Scientist: The target is a flowering-plant Defective in cullin neddylation protein, possibly just one domain of it.

Target sequence: MMRRSAYASKKTGQPNSTNPISCSPSDIFRTASSKASSKEMERIDNLFYSFANRSSGMIDPEGIETLCSDMEVDHTDVRILMLAWKMKAEKQGYFTLEEWRRGLKALRVDTVSKLRKALPELEKEVRRPSNFVDFYSYSFCYCLTEEKQKSIDIESICQLLDLVLGSQFRAQVDYFIEYLKVSCDNYCI

Starting minibinder: PPENYSLGELFILLLTEDSGSPEYPEIYDQFEKELFRVYREKGFSDEEIQDFYDFLVNIVKFIKN

Predicted starting complex, target first:
């Protein structure tokens, strides 16, 4: 509730010489920015509910598939995992409202179109050295937490290895992924 | 159990097996040997293979710790 008011002082005085507008452009921008930020959060929440399952109150695997379709991204695309990383999502295939708010606020997006357009910058963020270790540690743990099912999502692991090692070890990782895919037929069925 | 695990099978075992088990160091040794054998056959230098191996090991360590 800061009315911003900041200029609430009766005193406006001045500096002076050109006072027809005592409110500076930055004051107007701050007020507009604060109001725009509240509208942004409203749109973020409304967007969440357009994908969420009413029974669970979460975006579930079906909702994620719809979101991916709207973003023109395959739901197995590693960029969905980058988005989950930005949200700090805990349960594979689900986003809570709090996780959704965290990710979209951090990306400064409030529509699917803006979210899709933000994916290239998110990819750059993931590739920065300081973020890289965090992202792949998160991603491998996230993809492998399904202990009760005893399966490894080899396609996700292959995509992660390609992303993580491809720029430095292009030929080596291409061969390695082929070896993993051959072995996967024995472990994913 | 077969003793001739493929390179891919060895990596999957490193990710899925209990790192505290007495067999885990053996799986690791077999993975290293097989990685070097396969990649030497493809023409990579030992330095190139070592660098690649070190990154793969870091991935396994982050997952297991």

What is the site like?

Colleague: It is largely helical and hydrophobic, with aromatics such as target Phe140, Phe169, Phe176 and Tyr179 beside polar Gln172 and Ser183. Three binder helices face it. All structures and outcomes here come from prediction, not measurement, and real binding may differ.

Scientist: What is the expected effect of p.Leu56Ala on the binder?

Colleague: It is expected to diminish binding. Leu56, in helix 3, rests against target Phe176, while alanine makes no steady contact. The shorter side chain probably leaves a hydrophobic gap.

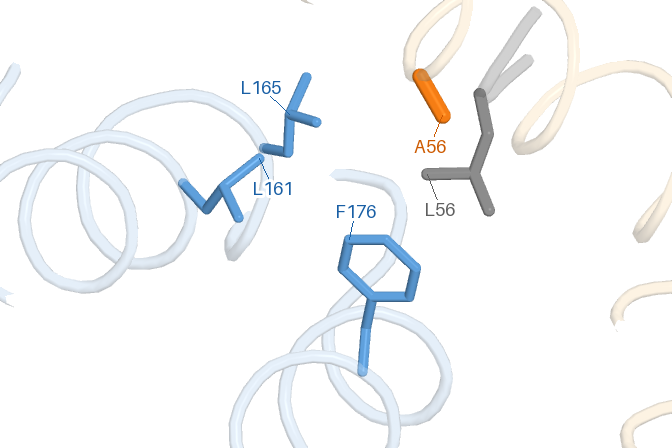
Binder p.Leu56Ala near target Leu161, Leu165 and Phe176, with the old side chain gray, the new orange and target residues blue. Dashes in these pictures mark polar contacts in a single prediction; the text counts only contacts that most of the models share.

Scientist: How does p.Phe52Tyr compare with the current lead, still the starting design?

Colleague: Binding is likely much impaired. Phe52, in helix 3, nestles among target Phe169, Gln172, Val173 and Phe176. With tyrosine, no reliable binding arrangement emerges. This mostly nonpolar patch may have no room or partner for a hydroxyl.

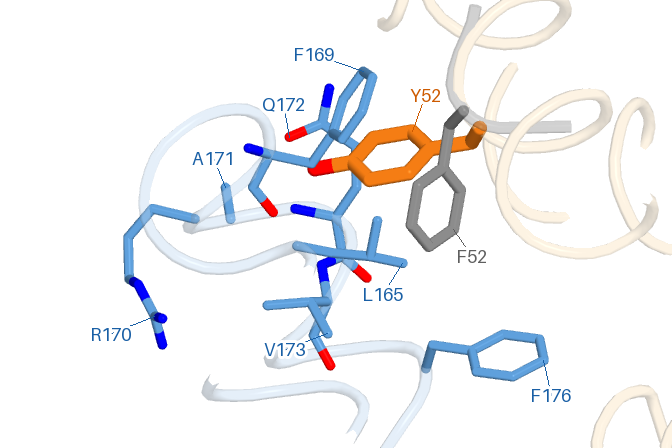
Binder p.Phe52Tyr near target Phe169, Gln172, Val173 and Phe176.

Scientist: Should p.Phe11Leu/p.Lys42Met/p.Phe44Ser go into affinity maturation?

Colleague: No; it is predicted to undermine binding severely. Phe11 in helix 1 meets target Phe176 and Leu180, Lys42 in helix 2 meets Tyr175 and Tyr179, and loop residue Phe44 covers Ala171, Gln172 and Tyr175. The variant cannot be placed confidently. Losing two aromatic rings may be costly, but no single swap can be blamed.

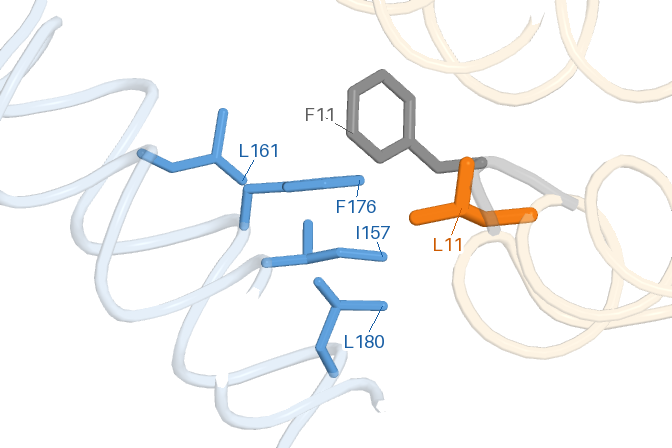
Binder p.Phe11Leu near target Ile157, Phe176 and Leu180.

Scientist: Does p.Leu35Phe/p.Glu48Arg/p.Ile63Thr retain less affinity than the current lead?

Colleague: No, its predicted affinity is about the same. Position 35, in helix 2, keeps touching target Phe176. In helix 3, Glu48 only grazes target Gln172, whereas arginine hydrogen-bonds to it and the Gln168 backbone and lies against Phe169. Threonine gives up Ile63's contacts with target Phe140 and Leu144. Gains and losses may cancel, and the lead stays.

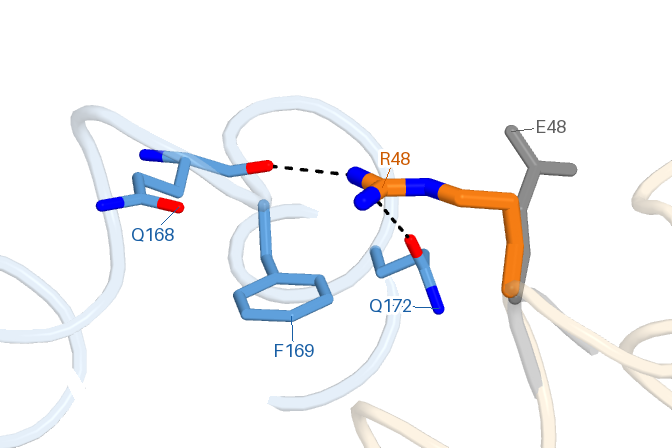
Binder p.Glu48Arg near target Gln168, Phe169 and Gln172.

Scientist: What should we expect from p.Glu9Asp/p.Phe52His/p.Ile59Ala?

Colleague: Greatly diminished binding is expected. Glu9, in helix 1, contacts target Ser183 and Tyr187, and Ile59, in helix 3, contacts Tyr136 and Phe140. Both get shorter, while Phe52 again becomes more polar. No trustworthy complex emerges. Histidine is a suspect, given the tyrosine result, but this trial cannot isolate it.

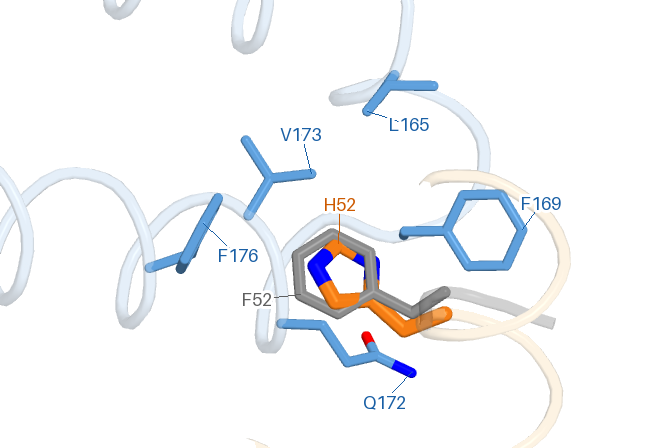
Binder p.Phe52His near target Phe169, Val173 and Phe176.

Scientist: How does p.Val38Phe/p.Lys42Leu/p.Phe55Ala fare against the lead?

Colleague: Binding is likely improved, and this becomes the current lead. In helix 2, Val38 reaches only target Tyr179, while phenylalanine spans Tyr175 too. Leu42 keeps lysine's contact with Tyr175 but not Tyr179. In helix 3, Ala55 keeps target Phe169 and releases Leu165. Elsewhere, hydrogen bonds to target Ser183 disappear, while binder Gly8 gains a backbone bond to Tyr179. Better nonpolar cover of the two tyrosines may help, but the credit belongs to all three swaps together.

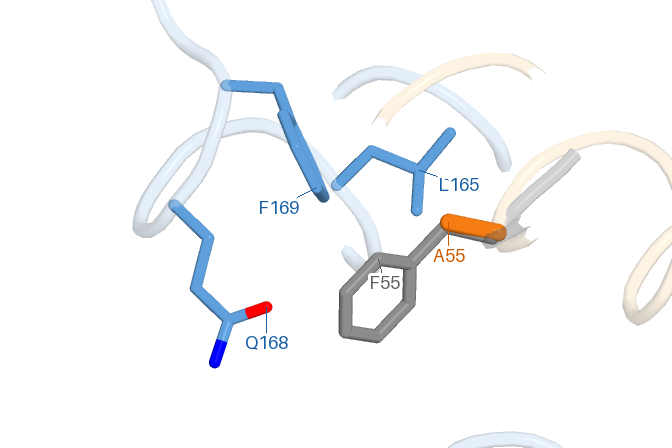
Binder p.Phe55Ala near target Leu165, Gln168 and Phe169.

Scientist: Is p.Phe52Glu worth taking into maturation?

Colleague: No; it seems to undermine predicted binding badly. In this lead, Phe52 sits among target Leu165, Phe169, Gln172 and Val173, and glutamate leaves the binder without a convincing position. Burying a charge is expensive, and all three replacements here suggest that the patch disfavors polar groups.

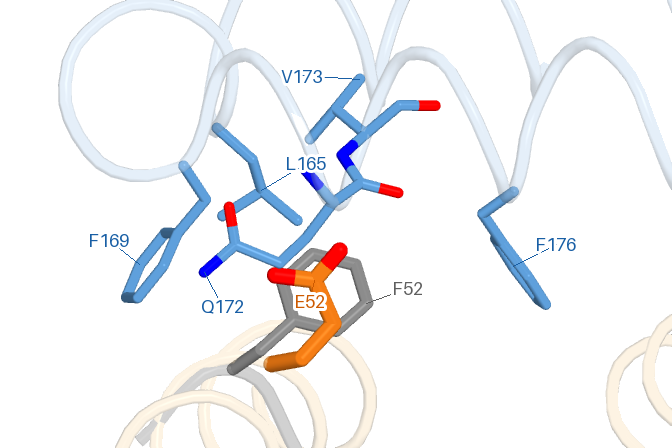
Binder p.Phe52Glu near target Leu165, Phe169, Gln172 and Val173.

Scientist: Does p.Phe44Met retain less affinity?

Colleague: Yes, it is predicted to retain less. From the loop between helices 2 and 3, methionine still reaches target Ala171 and Gln172 but misses Tyr175. A flexible chain may cover this surface less well than a flat ring.

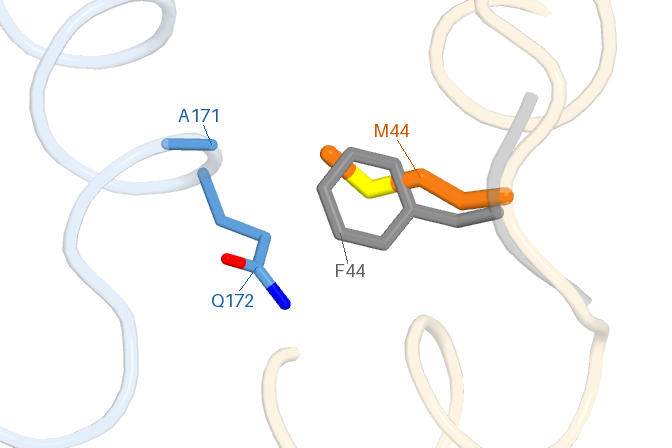
Binder p.Phe44Met near target Ala171 and Gln172.

Scientist: What is the expected effect of p.Phe44Tyr?

Colleague: It is expected to diminish binding sharply. Tyrosine keeps only target Gln172, losing Ala171 and Tyr175. A ring alone is apparently not enough; the added hydroxyl may prevent it from seating as phenylalanine does.

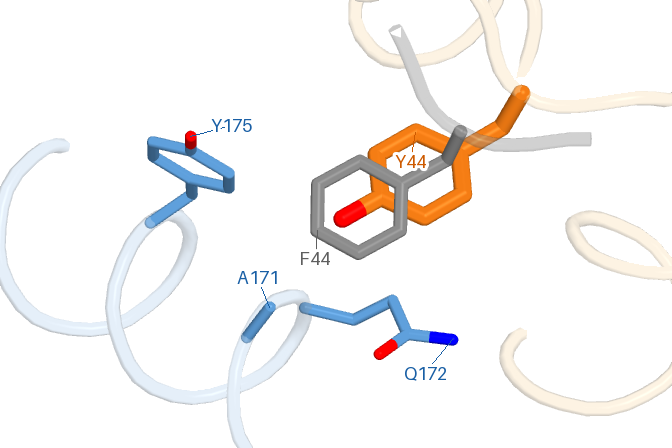
Binder p.Phe44Tyr near target Ala171, Gln172 and Tyr175.

Scientist: And p.Phe11Tyr, relative to the lead?

Colleague: Binding is likely impaired. Phe11 lies against target Ile157, Phe176 and Leu180. Tyrosine keeps Phe176 but trades the other two for Leu161. These neighbors are all nonpolar, so the hydroxyl probably fits poorly and shifts the ring.

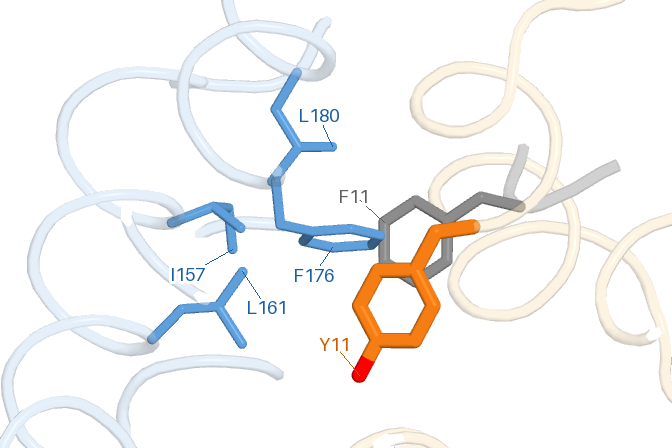
Binder p.Phe11Tyr near target Ile157, Leu161, Phe176 and Leu180.

Scientist: Should p.Glu9Gln/p.Ile12Tyr/p.Asp51Ile go forward?

Colleague: No; the prediction points to weaker binding. In helix 1, position 9 leaves target Tyr187 and only brushes Ile154. Ile12 touches target Ile154, Cys184 and Tyr187, whereas tyrosine turns toward Ile152, Asp153, Ile154 and Ile157, hydrogen-bonding to the Ile152 backbone. Position 51, in helix 3, stays on target Phe169. The new contacts may not repay those lost, though the swaps cannot be separated.

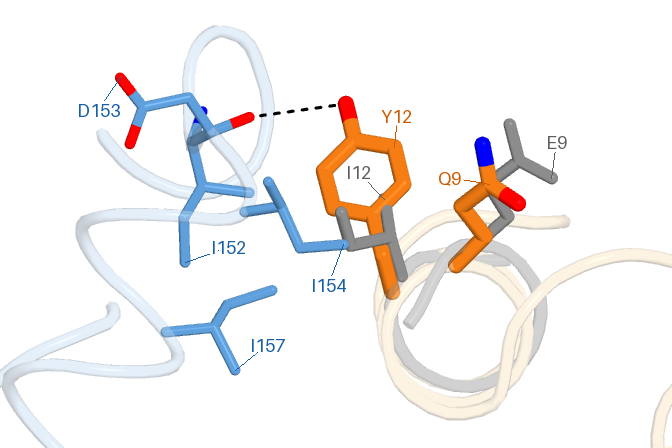
Binder p.Glu9Gln/p.Ile12Tyr near target Ile152, Asp153, Ile154 and Ile157.

Scientist: Does p.Leu7Asn hold less affinity than the lead?

Colleague: Yes, less is predicted. Leu7, early in helix 1, touches target Phe176 and Tyr179. Asparagine keeps only Phe176, and neighboring Gly8 loses its bond to Tyr179. A polar amide is probably a poorer partner for these rings.

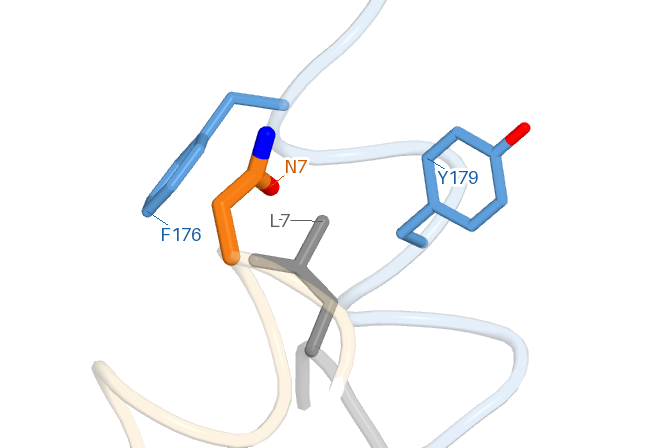
Binder p.Leu7Asn near target Phe176 and Tyr179.

Scientist: What effect should p.Leu15Tyr have?

Colleague: It is expected to reduce binding. Leu15, in helix 1, meets target Ile157, while tyrosine meets Ile152 instead. Binder Ile59 also loses target Leu161, and Phe62 loses Tyr136. The bulkier ring may disturb the fit of helix 3.

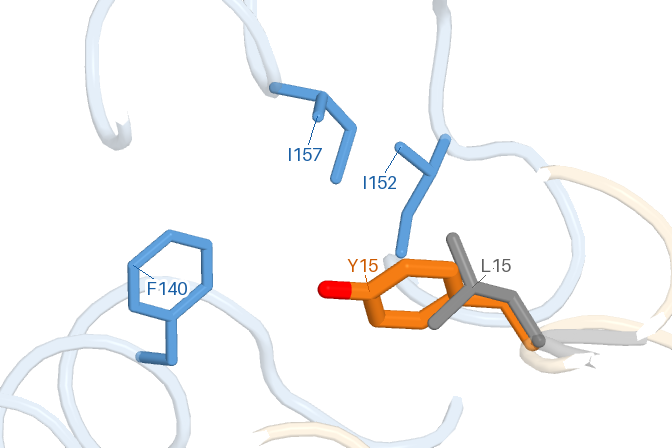
Binder p.Leu15Tyr near target Phe140, Ile152 and Ile157.

Scientist: Where does p.Gly8Thr/p.Tyr39Ile/p.Asp51Leu stand against the lead?

Colleague: Binding is likely impaired. In helix 1, threonine exchanges Gly8's backbone bond to target Tyr179 for contact with Leu180 and a hydrogen bond to Ser183. In helix 2, isoleucine still touches target Gln172 but cannot make Tyr39's hydrogen bond to its backbone. Position 51 remains on target Phe169. The lost bonds may matter, but no swap is isolated.

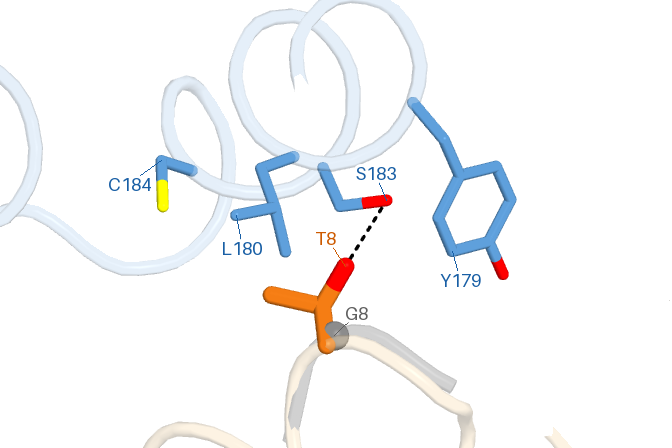
Binder p.Gly8Thr near target Tyr179, Leu180 and Ser183.

Scientist: Does p.Tyr39Asp belong in the maturation round?

Colleague: No; it seems to undermine modelled binding. Aspartate hydrogen-bonds to target Gln172, but tyrosine's backbone bond and close packing there are gone. Isoleucine offers only packing and aspartate only a bond, so this position may need both.

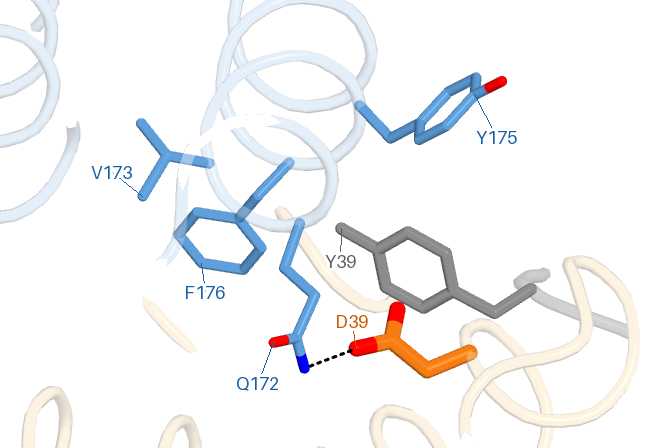
Binder p.Tyr39Asp near target Gln172, Tyr175 and Phe176.

Scientist: Does p.Phe62Ile retain less affinity?

Colleague: No, it is predicted to hold more, and it becomes the current lead. Phe62, late in helix 3, touches target Tyr136, Ser137 and Phe140; isoleucine keeps only Ser137. Meanwhile binder Ala55 reaches target Tyr136, Asn58 hydrogen-bonds to it, and Phe52 regains target Phe176. The smaller side chain may let the helix settle better, though these contacts also appear in variants that fare worse and do not fully explain the gain.

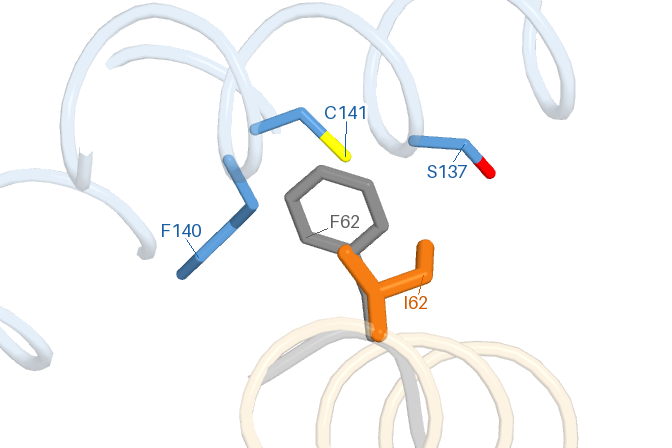
Binder p.Phe62Ile near target Ser137, Phe140 and Cys141.

Scientist: What is the expected effect of p.Lys64Gln?

Colleague: Essentially no effect on binding is expected, so the lead stays. Neither side chain, at the end of helix 3, makes steady contact with the target, which probably explains why losing the charge matters little.

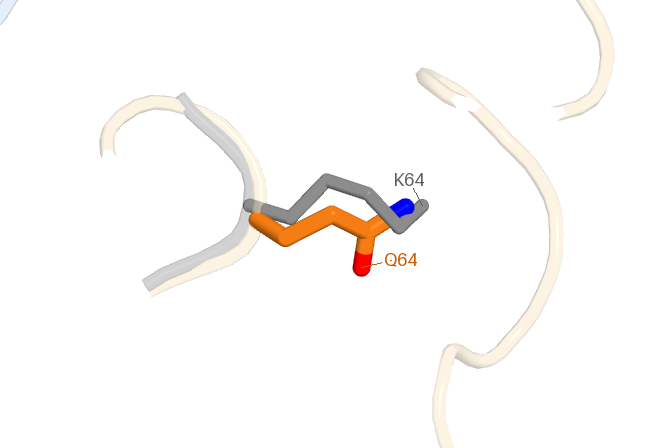
Binder p.Lys64Gln, with no target residue close enough to be drawn.

Scientist: How does p.Asn58Phe compare with the lead?

Colleague: Binding is likely impaired. Asn58, in helix 3, lies against target Tyr136 and hydrogen-bonds to it. Phenylalanine finds no lasting contact, and binder Ala55 loses Tyr136 too. This spot seems to suit a small polar partner better than a large ring.

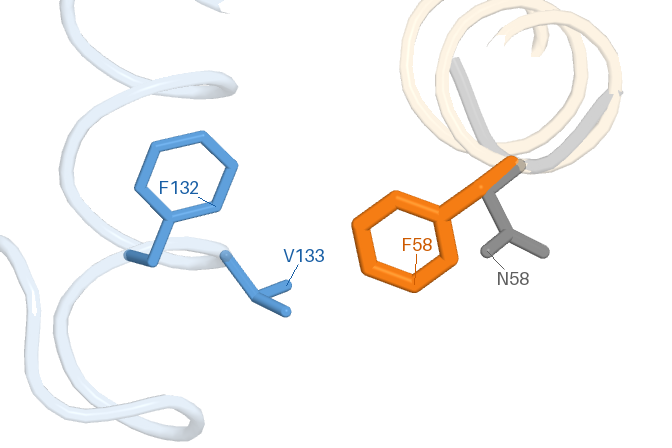
Binder p.Asn58Phe near target Phe132 and Val133.

Scientist: Which design comes out best overall?

Colleague: The one carrying p.Val38Phe/p.Lys42Leu/p.Phe55Ala/p.Phe62Ile. It is predicted to bind far better than the start, with a confidently modelled interface.

Final sequence: PPENYSLGELFILLLTEDSGSPEYPEIYDQFEKELFRFYRELGFSDEEIQDFYDALVNIVKIIKN

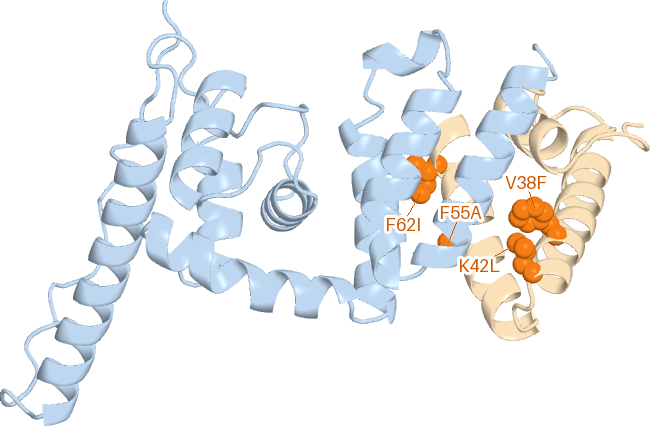
The whole final complex, with the target pale blue, the binder pale orange and side chains that differ from the start as orange spheres.

Scientist: So what does this target want from a binder?

Colleague: The predictions favor nonpolar cover around target Phe176, supplied by binder Leu7, Phe11, Phe52 and Leu56, with Phe44 over target Ala171 and Gln172. They favor polar groups with a suitable partner: binder Tyr39 at the target Gln172 backbone, and Asn58 at target Tyr136. Binder Phe38 and Leu42 on target Tyr175 are favored together with a small Ala55, and isoleucine is preferred to phenylalanine at 62. Binder Ile59 and Ile63 cover target Phe140, while position 64 tolerates glutamine.

The predictions disfavor polar or charged replacements for Phe52, hydroxyls on Phe11 or Phe44, methionine at 44, shrinking Leu56, making Leu7 polar, and large rings at 15 or 58.